Engineer: The target is a DNA-binding protein from an unclassified Sphingomonas, possibly just one domain of it: MVSNASPADLLYGLAAIGDHLGLTARQVENLASKGELPTLKLASTVCARRSTIAKHFAAAERAAMTKREGR

The starting nanobody, numbered sequentially along its chain, is: QVQLVESGGGLVQAGGSLRLSCAASGRTIGYYPMAWFRQAPGKEREFVAAVSSLGITNYADSVKGRFTISRDNAKNTVFLQMNSLKPEDTAVYYCAALLGFRGSYSESNVAYWGQGTQVTVSS

The two are predicted to dock like this:
């Protein structure tokens, strides 16, 4: 089995997502259950893509900036 | 496929401040936790600070309270603000893109390294 010498886009499991975000698996699960993270399931395992997470937070940042400017 | 270029190093007196920058190209840094490492002459490269893709930070004990890591994903840039510098902070400082945020003290967790910038703190 080839080791992960290069970064994979897929984060497989809550722990891997948390390792990416700096959150615990429980915090990730809580955010995902509230629809705050763009996740998907492979069988029963919660996963996310680095690319999708990056786009999600970029969009949230733009929305927050628009609210501040539109006040 | 990511290139990281550090800048802002130089010579500074003890007690002084420097701000390092790390400009990324090829891919958005939003894909990665980002970090700074440093290597003093004759020593192994050591972890300094990391910031997750969400902005959560972690610091080596030796720099807590003095150094601040930050990221600006829109500018594709990572910063290290270094205050209250000591001669023992003298090192080459490297920007790094990490595979994961937790336990990121090993070179096997680094996807991409920068070329390094020299920081020299004189007494």
């Amino acid at each position: 089995m080839v080791s992960n010498a290069s970064p994979a886009d897929l984060l497989y499991g809550l722990a891997a997502i948390g390792d990416h975000l700096g959150l615990t698996a429980r915090q990730v699960e809580n955010l995902a259950s509230k629809g705050e993270l763009p996740t998907l399931k492979l069988a029963s395992t919660v996963c996310a893509r680095r690319s999708t997470i990056a786009k999600h937070f970029a969009a949230a940042e733009r929305a927050a900036m628009t609210k501040r400017e539109g006040r | 496929q990511v290139q990281l270029v550090e800048s802002g190093g130089g010579l500074v007196q003890a007690g002084g401040s420097l701000r390092l920058s790390c400009a990324a190209s090829g891919r958005t840094i939003g894909y990665y936790p980002m970090a700074w490492f440093r290597q003093a002459p004759g020593k192994e490269r050591e972890f300094v600070a990391a910031v997750s893709s969400l902005g959560i930070t972690n610091y080596a004990d030796s720099v807590k309270g003095r150094f601040t890591i930050s990221r600006d994903n829109a500018k594709n840039t990572v910063f290290l603000q270094m205050n209250s510098l000591k001669p023992e902070d003298t090192a080459v400082y490297y920007c790094a893109a990490l595979l994961g945020f937790r336990g990121s003290y090993s070179e096997s967790n680094v996807a991409y390294w920068g070329q390094g910038t020299q920081v020299t703190v004189s007494s």

Where do they meet?

Analyst: The target offers a helical stretch with Asp19, His20 and Leu21, followed by a loop with Gly22 and Leu23. Nearby are its helical Arg50, Ser51 and Phe57, and Pro7 in an N-terminal loop. The nanobody approaches with all three CDRs. All structures and binding effects here come from computation, not measurement.

Engineer: What happens with glycine in place of Tyr31, proline in place of Ser53 and tyrosine in place of Ala111?

Analyst: That mutant is predicted to bind worse. In the parent, Tyr31 in CDR1 lies against target Ser51, its backbone hydrogen-bonded to target Arg50. Ser53 in CDR2 hydrogen-bonds to target His20, and Ala111 in CDR3 touches target Pro7. Glycine removes a side chain, proline a backbone donor, and tyrosine adds bulk. The mutant has no reliable pose, and the three effects cannot be separated.

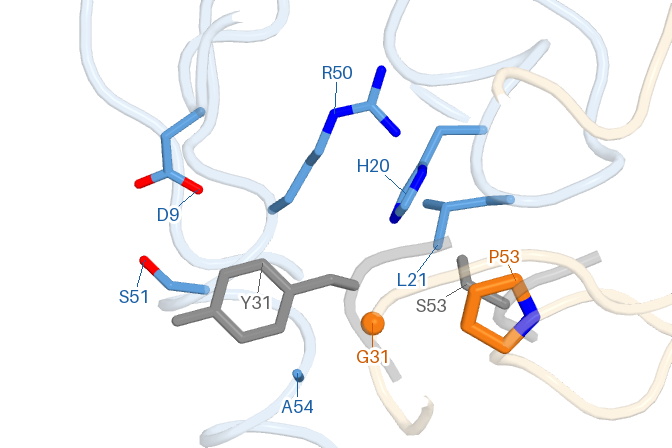
Gly31 and Pro53 near target His20, Leu21, Arg50 and Ser51, with old side chains gray, new ones orange and target residues blue. Here and below, any dashes link polar atoms that lie close in one sampled model; a bond that most other predictions lack is treated as absent in the text.

Engineer: And asparagine in place of Ser53, alone?

Analyst: It is expected to hurt. Serine packs against target His20 and bonds to both its backbone and its side chain. Asparagine is also polar, but its longer amide may not suit that geometry. With its placement uncertain, this is only an inference.

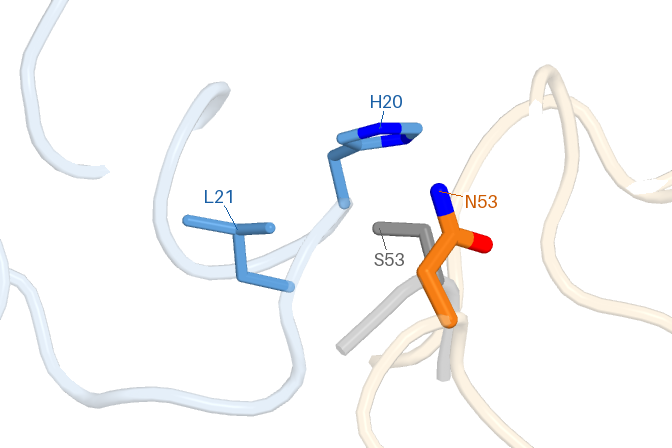
Asparagine in place of Ser53, beside target His20 and Leu21.

Engineer: What about leucine in place of Tyr31?

Analyst: This is predicted to be advantageous. Leucine keeps the backbone hydrogen bond to target Arg50 and the contact with target Ser51, and now packs against Arg50 too. Arginine has a hydrocarbon stem that a compact aliphatic group may fit better than a ring does. This mutant becomes the parent.

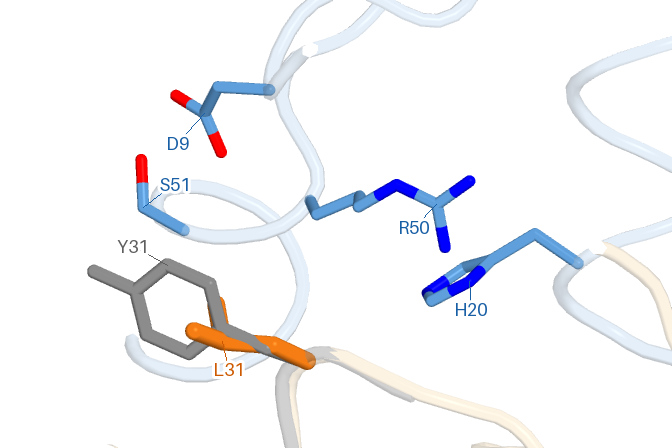
Leucine in place of Tyr31, with target Arg50 and Ser51.

Engineer: Suppose we put asparagine in place of Leu31, methionine in place of Ser52 and glutamine in place of Leu99.

Analyst: The combination is predicted to be highly damaging. Two leucines turn polar: Leu31, against target Arg50 and Ser51, and Leu99 in CDR3, against target Pro7. Methionine also removes the hydroxyl of Ser52 in CDR2, a residue that hydrogen-bonds to the backbone of target Leu21. No dependable pose emerges, and any of these could be responsible.

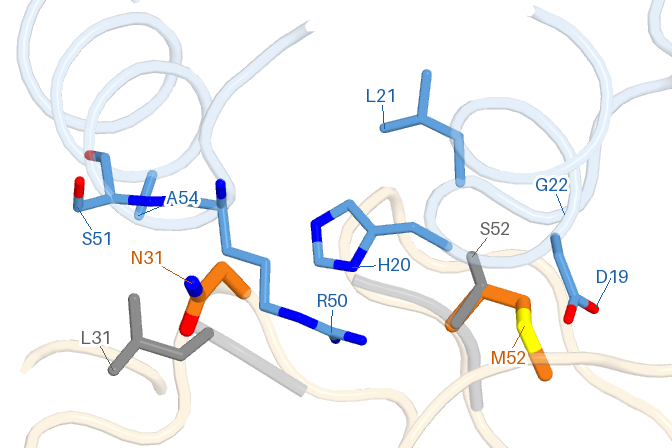
Asn31 and Met52 overlaid on the parent's pose, near target Leu21, Arg50 and Ser51.

Engineer: How does aspartate in place of Ala111 fare?

Analyst: It is expected to hurt badly. Alanine's methyl group rests on target Pro7, whose nonpolar ring offers a carboxylate nothing in return for shedding water. That is a plausible reason, though the mutant cannot be placed with confidence.

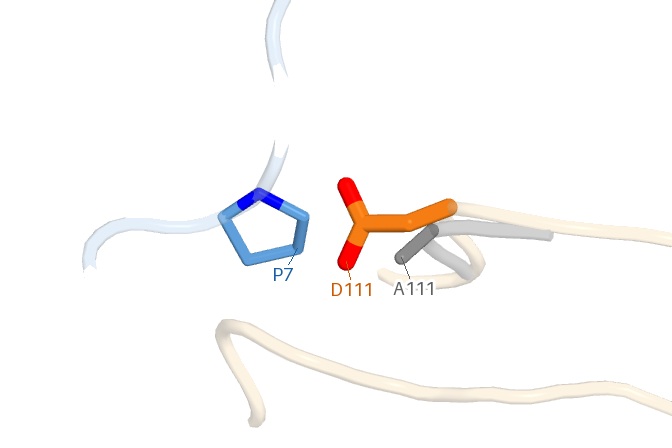
Aspartate in place of Ala111, overlaid on the parent's pose beside target Pro7.

Engineer: Glycine in place of Ser104?

Analyst: The mutation is predicted to be neutral, so the parent stays. Neither residue at this CDR3 position makes lasting contact with the target. Neighbouring Gly103 loses a backbone hydrogen bond to target Asp19, apparently at little cost.

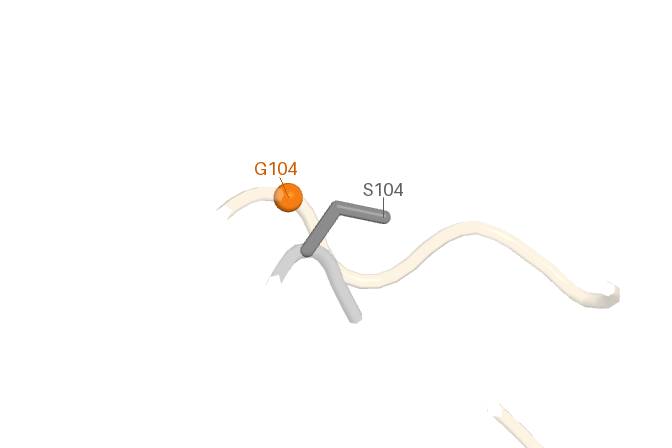
Glycine in place of Ser104, with no target residue close enough to draw.

Engineer: Take asparagine in place of Pro33, leucine in place of Gly100 and methionine in place of Tyr112.

Analyst: Together they are predicted to be very harmful. Pro33 in CDR1 only grazes target Asp19, His20 and Arg50, Gly100 in CDR3 grazes that same Asp19, and Tyr112 lies on target Pro7. Changing a proline and a glycine could reshape the loops, while methionine gives up an aromatic ring. There is no trustworthy pose, and no single mutation can be blamed.

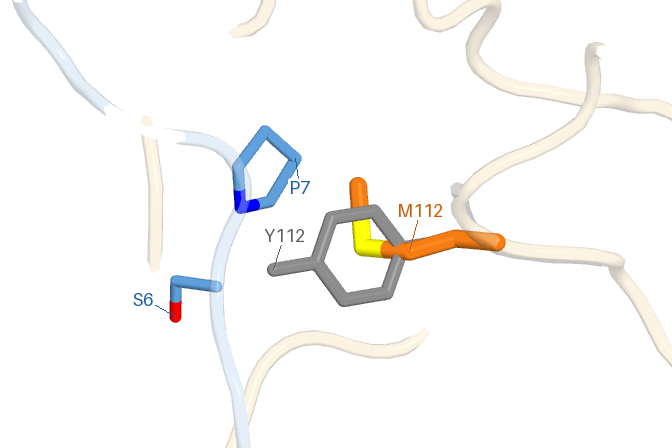
Methionine in place of Tyr112, overlaid on the parent's pose near target Ser6 and Pro7.

Engineer: What does serine in place of Leu98 do?

Analyst: That mutant is predicted to bind much worse, and its position on the target is unresolved. Leu98 merely brushes target Arg50, so contacts do not explain the loss. It may support CDR3 from within, which a small polar residue would do poorly.

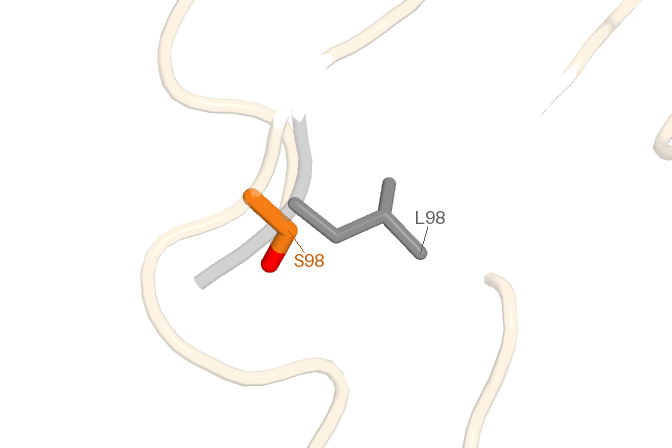
Serine in place of Leu98, overlaid on the parent's pose, with no target residue close enough to draw.

Engineer: And asparagine in place of Ser52?

Analyst: It is predicted to be strongly deleterious. Serine sits against target Leu21 and hydrogen-bonds to its backbone. Asparagine can form hydrogen bonds too, but yields no convincing pose, which suggests that the space suits only a short side chain.

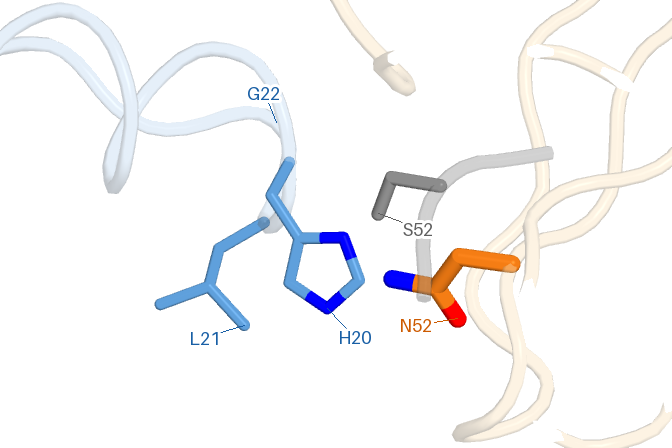
Asparagine in place of Ser52, near target His20, Leu21 and Gly22.

Engineer: What about isoleucine in place of Leu54, isoleucine in place of Leu99 and arginine in place of Gly100?

Analyst: These are expected to help greatly, and all three pass into the new parent. Ile54 in CDR2 covers the same hydrophobic patch as leucine: target Leu21, Leu23 and Phe57. Ile99 keeps the contact with target Pro7 and the backbone bond to target Arg50. Arg100 packs against target Asp19, which glycine hardly reached, and the nanobody's Arg102 gains a backbone-to-backbone bond with that aspartate. Positive charge beside an acid is plausibly useful, but this mutant cannot apportion credit. Meanwhile, Ser53 loses its packing and much of its hydrogen bonding with target His20.

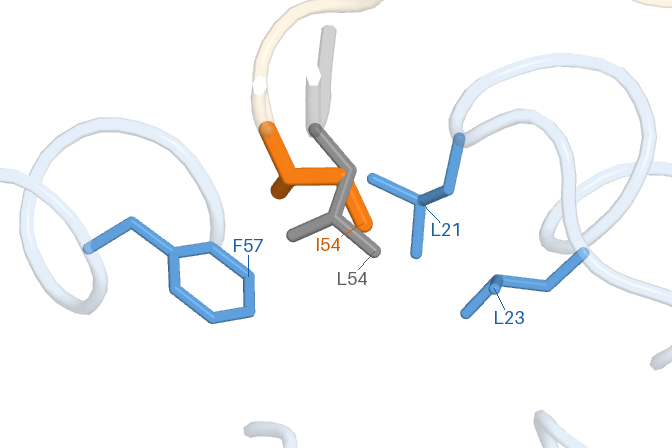
Isoleucine in place of Leu54, with target Leu21, Leu23 and Phe57.

Engineer: Consider serine in place of Tyr32, tyrosine in place of Ser52 and valine in place of Ile54.

Analyst: The set is predicted to be severely damaging. Serine removes the CDR1 ring that lies on target Pro7, and valine offers less surface to the hydrophobic patch. Tyrosine puts bulk where even asparagine is disfavored. Each is a suspect, with no firm pose to inspect.

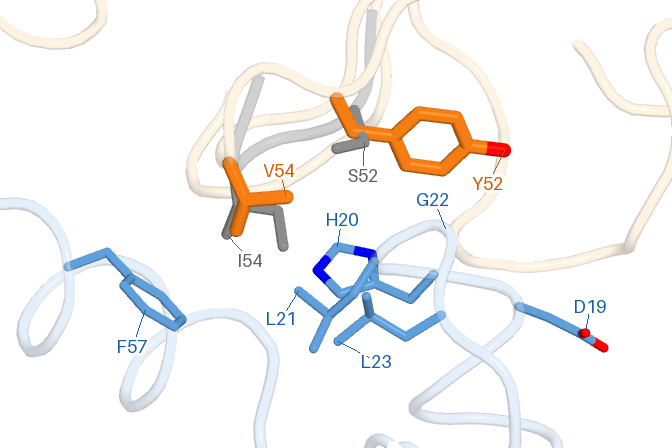
Val54 and Tyr52 overlaid on the parent's pose, near target Leu21, Leu23 and Phe57.

Engineer: What if we go back to leucine in place of Ile99?

Analyst: The reversal is expected to hurt. Both residues pack on target Pro7 and make the backbone bond to target Arg50, so the contacts give no explanation. Isoleucine branches nearer the backbone and may steady the loop. This does isolate a predicted benefit of Ile99 in this parent.

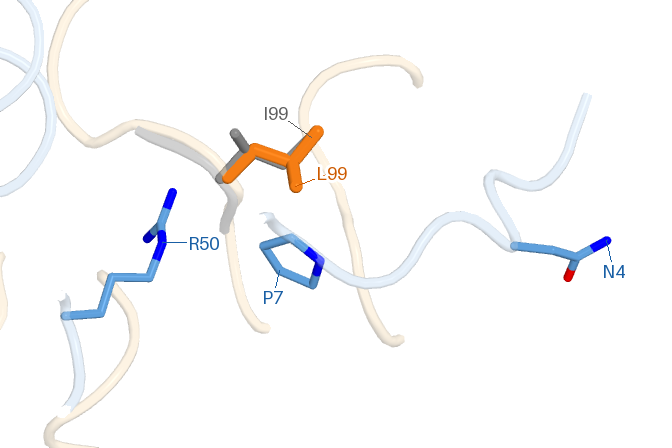
Leucine in place of Ile99, near target Pro7 and Arg50.

Engineer: How about valine in place of Ser53?

Analyst: This mutant is predicted to bind better, and it takes over as the parent. By now serine only skims target His20 and Leu21, whereas valine packs against both. With the hydroxyl doing little, a small nonpolar group probably fills the space better. The gain comes despite Leu31 losing its backbone bond to target Arg50, and Ser52 its packing on target Leu21.

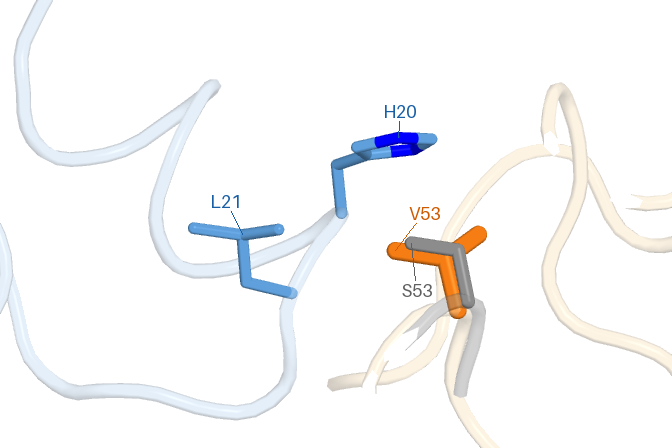
Valine in place of Ser53, with target His20 and Leu21.

Engineer: What comes of leucine in place of Tyr32, alanine in place of Pro33 and leucine in place of Ile99?

Analyst: They are predicted to be very harmful. Leu32 still touches target Pro7, but Ala33 loses proline's faint contact with target His20 and Arg50. Leu99 packs on target Pro7 yet lacks the backbone bond to target Arg50 that Ile99 makes in this parent. Ser52 regains its packing on target Leu21. Leu99 is unfavorable alone in the previous parent, but the two CDR1 mutations may add to the loss.

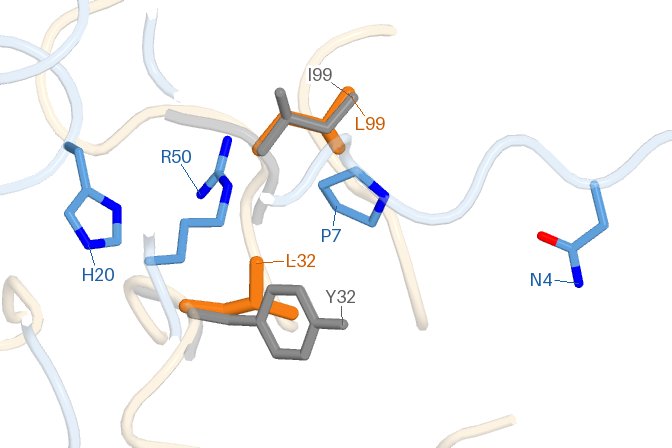
Leu99 and Leu32 near target Pro7, His20 and Arg50.

Engineer: Now threonine in place of Leu31, glutamine in place of Ile54 and glutamine in place of Ser108?

Analyst: Binding is predicted to be far worse, with no credible pose. Threonine shortens the side chain against target Arg50 and Ser51, and Gln54 brings an amide to target Leu21, Leu23 and Phe57. Ser108 in CDR3 has no persistent target contact, so lost hydrophobic packing at the other two seems likelier, though unproven.

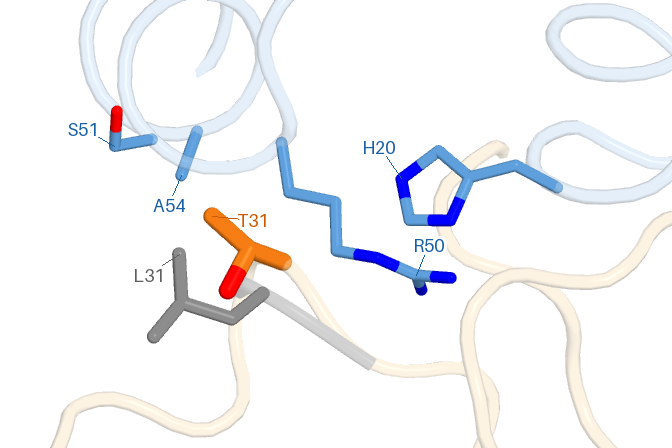
Threonine in place of Leu31, overlaid on the parent's pose near target Arg50 and Ser51.

Engineer: And proline in place of Thr28?

Analyst: It is predicted to be tolerated, with no real gain, and is not kept. Neither residue engages the target steadily, and this part of CDR1 seems to accept a stiffer backbone.

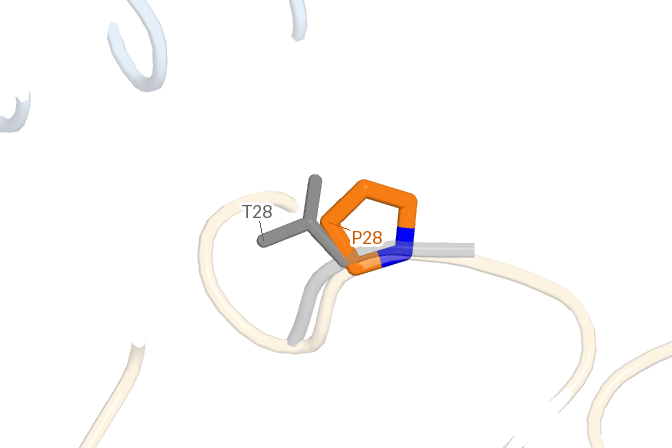
Proline in place of Thr28, with no target residue close enough to draw.

Engineer: Which design comes out best overall?

Analyst: The one with Leu31, Val53, Ile54, Ile99 and Arg100. It is predicted to bind far better than the start, with moderate confidence in the modelled interface. Its sequence is: QVQLVESGGGLVQAGGSLRLSCAASGRTIGLYPMAWFRQAPGKEREFVAAVSVIGITNYADSVKGRFTISRDNAKNTVFLQMNSLKPEDTAVYYCAALIRFRGSYSESNVAYWGQGTQVTVSS

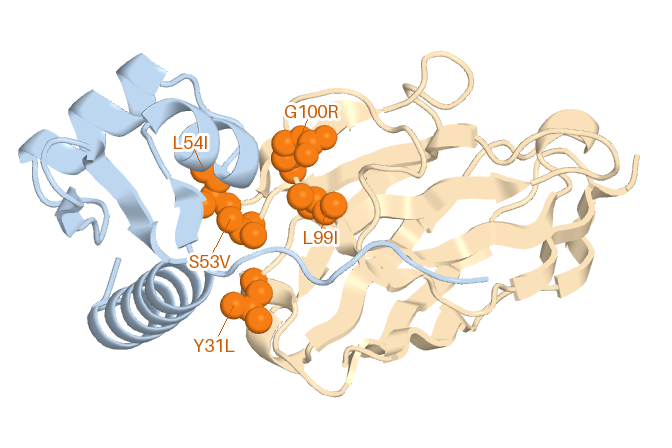
The whole final complex, with the target pale blue, the nanobody pale orange and side chains that differ from the start as orange spheres.

Engineer: So what does this target want from a binder?

Analyst: The predictions favor aliphatic packing framed by backbone hydrogen bonds. Leu31 lies against target Arg50 and Ser51, Val53 against target His20 and Leu21, and Ile54 on target Leu21, Leu23 and Phe57, with Ile56 on target Gly22 and Leu23. Position 52 is best left as a small serine, bonded to the backbone of target Leu21.

In CDR3, they favor isoleucine over leucine at 99, with its backbone bonded to target Arg50. Target Asp19 is met by packing from Arg100, backbone bonds from Phe101 and Arg102, and a salt bridge from Arg102, though arginine at 100 is never assessed alone. Tyr32 and Ala111 cover target Pro7, and Tyr112 hydrogen-bonds to target Ser6.

They argue against asparagine at 52 or 53, aspartate at 111 and serine at 98. Polar residues at 31, 54 or 99 and replacements for Pro33 also look risky, but that evidence comes only from combined mutations.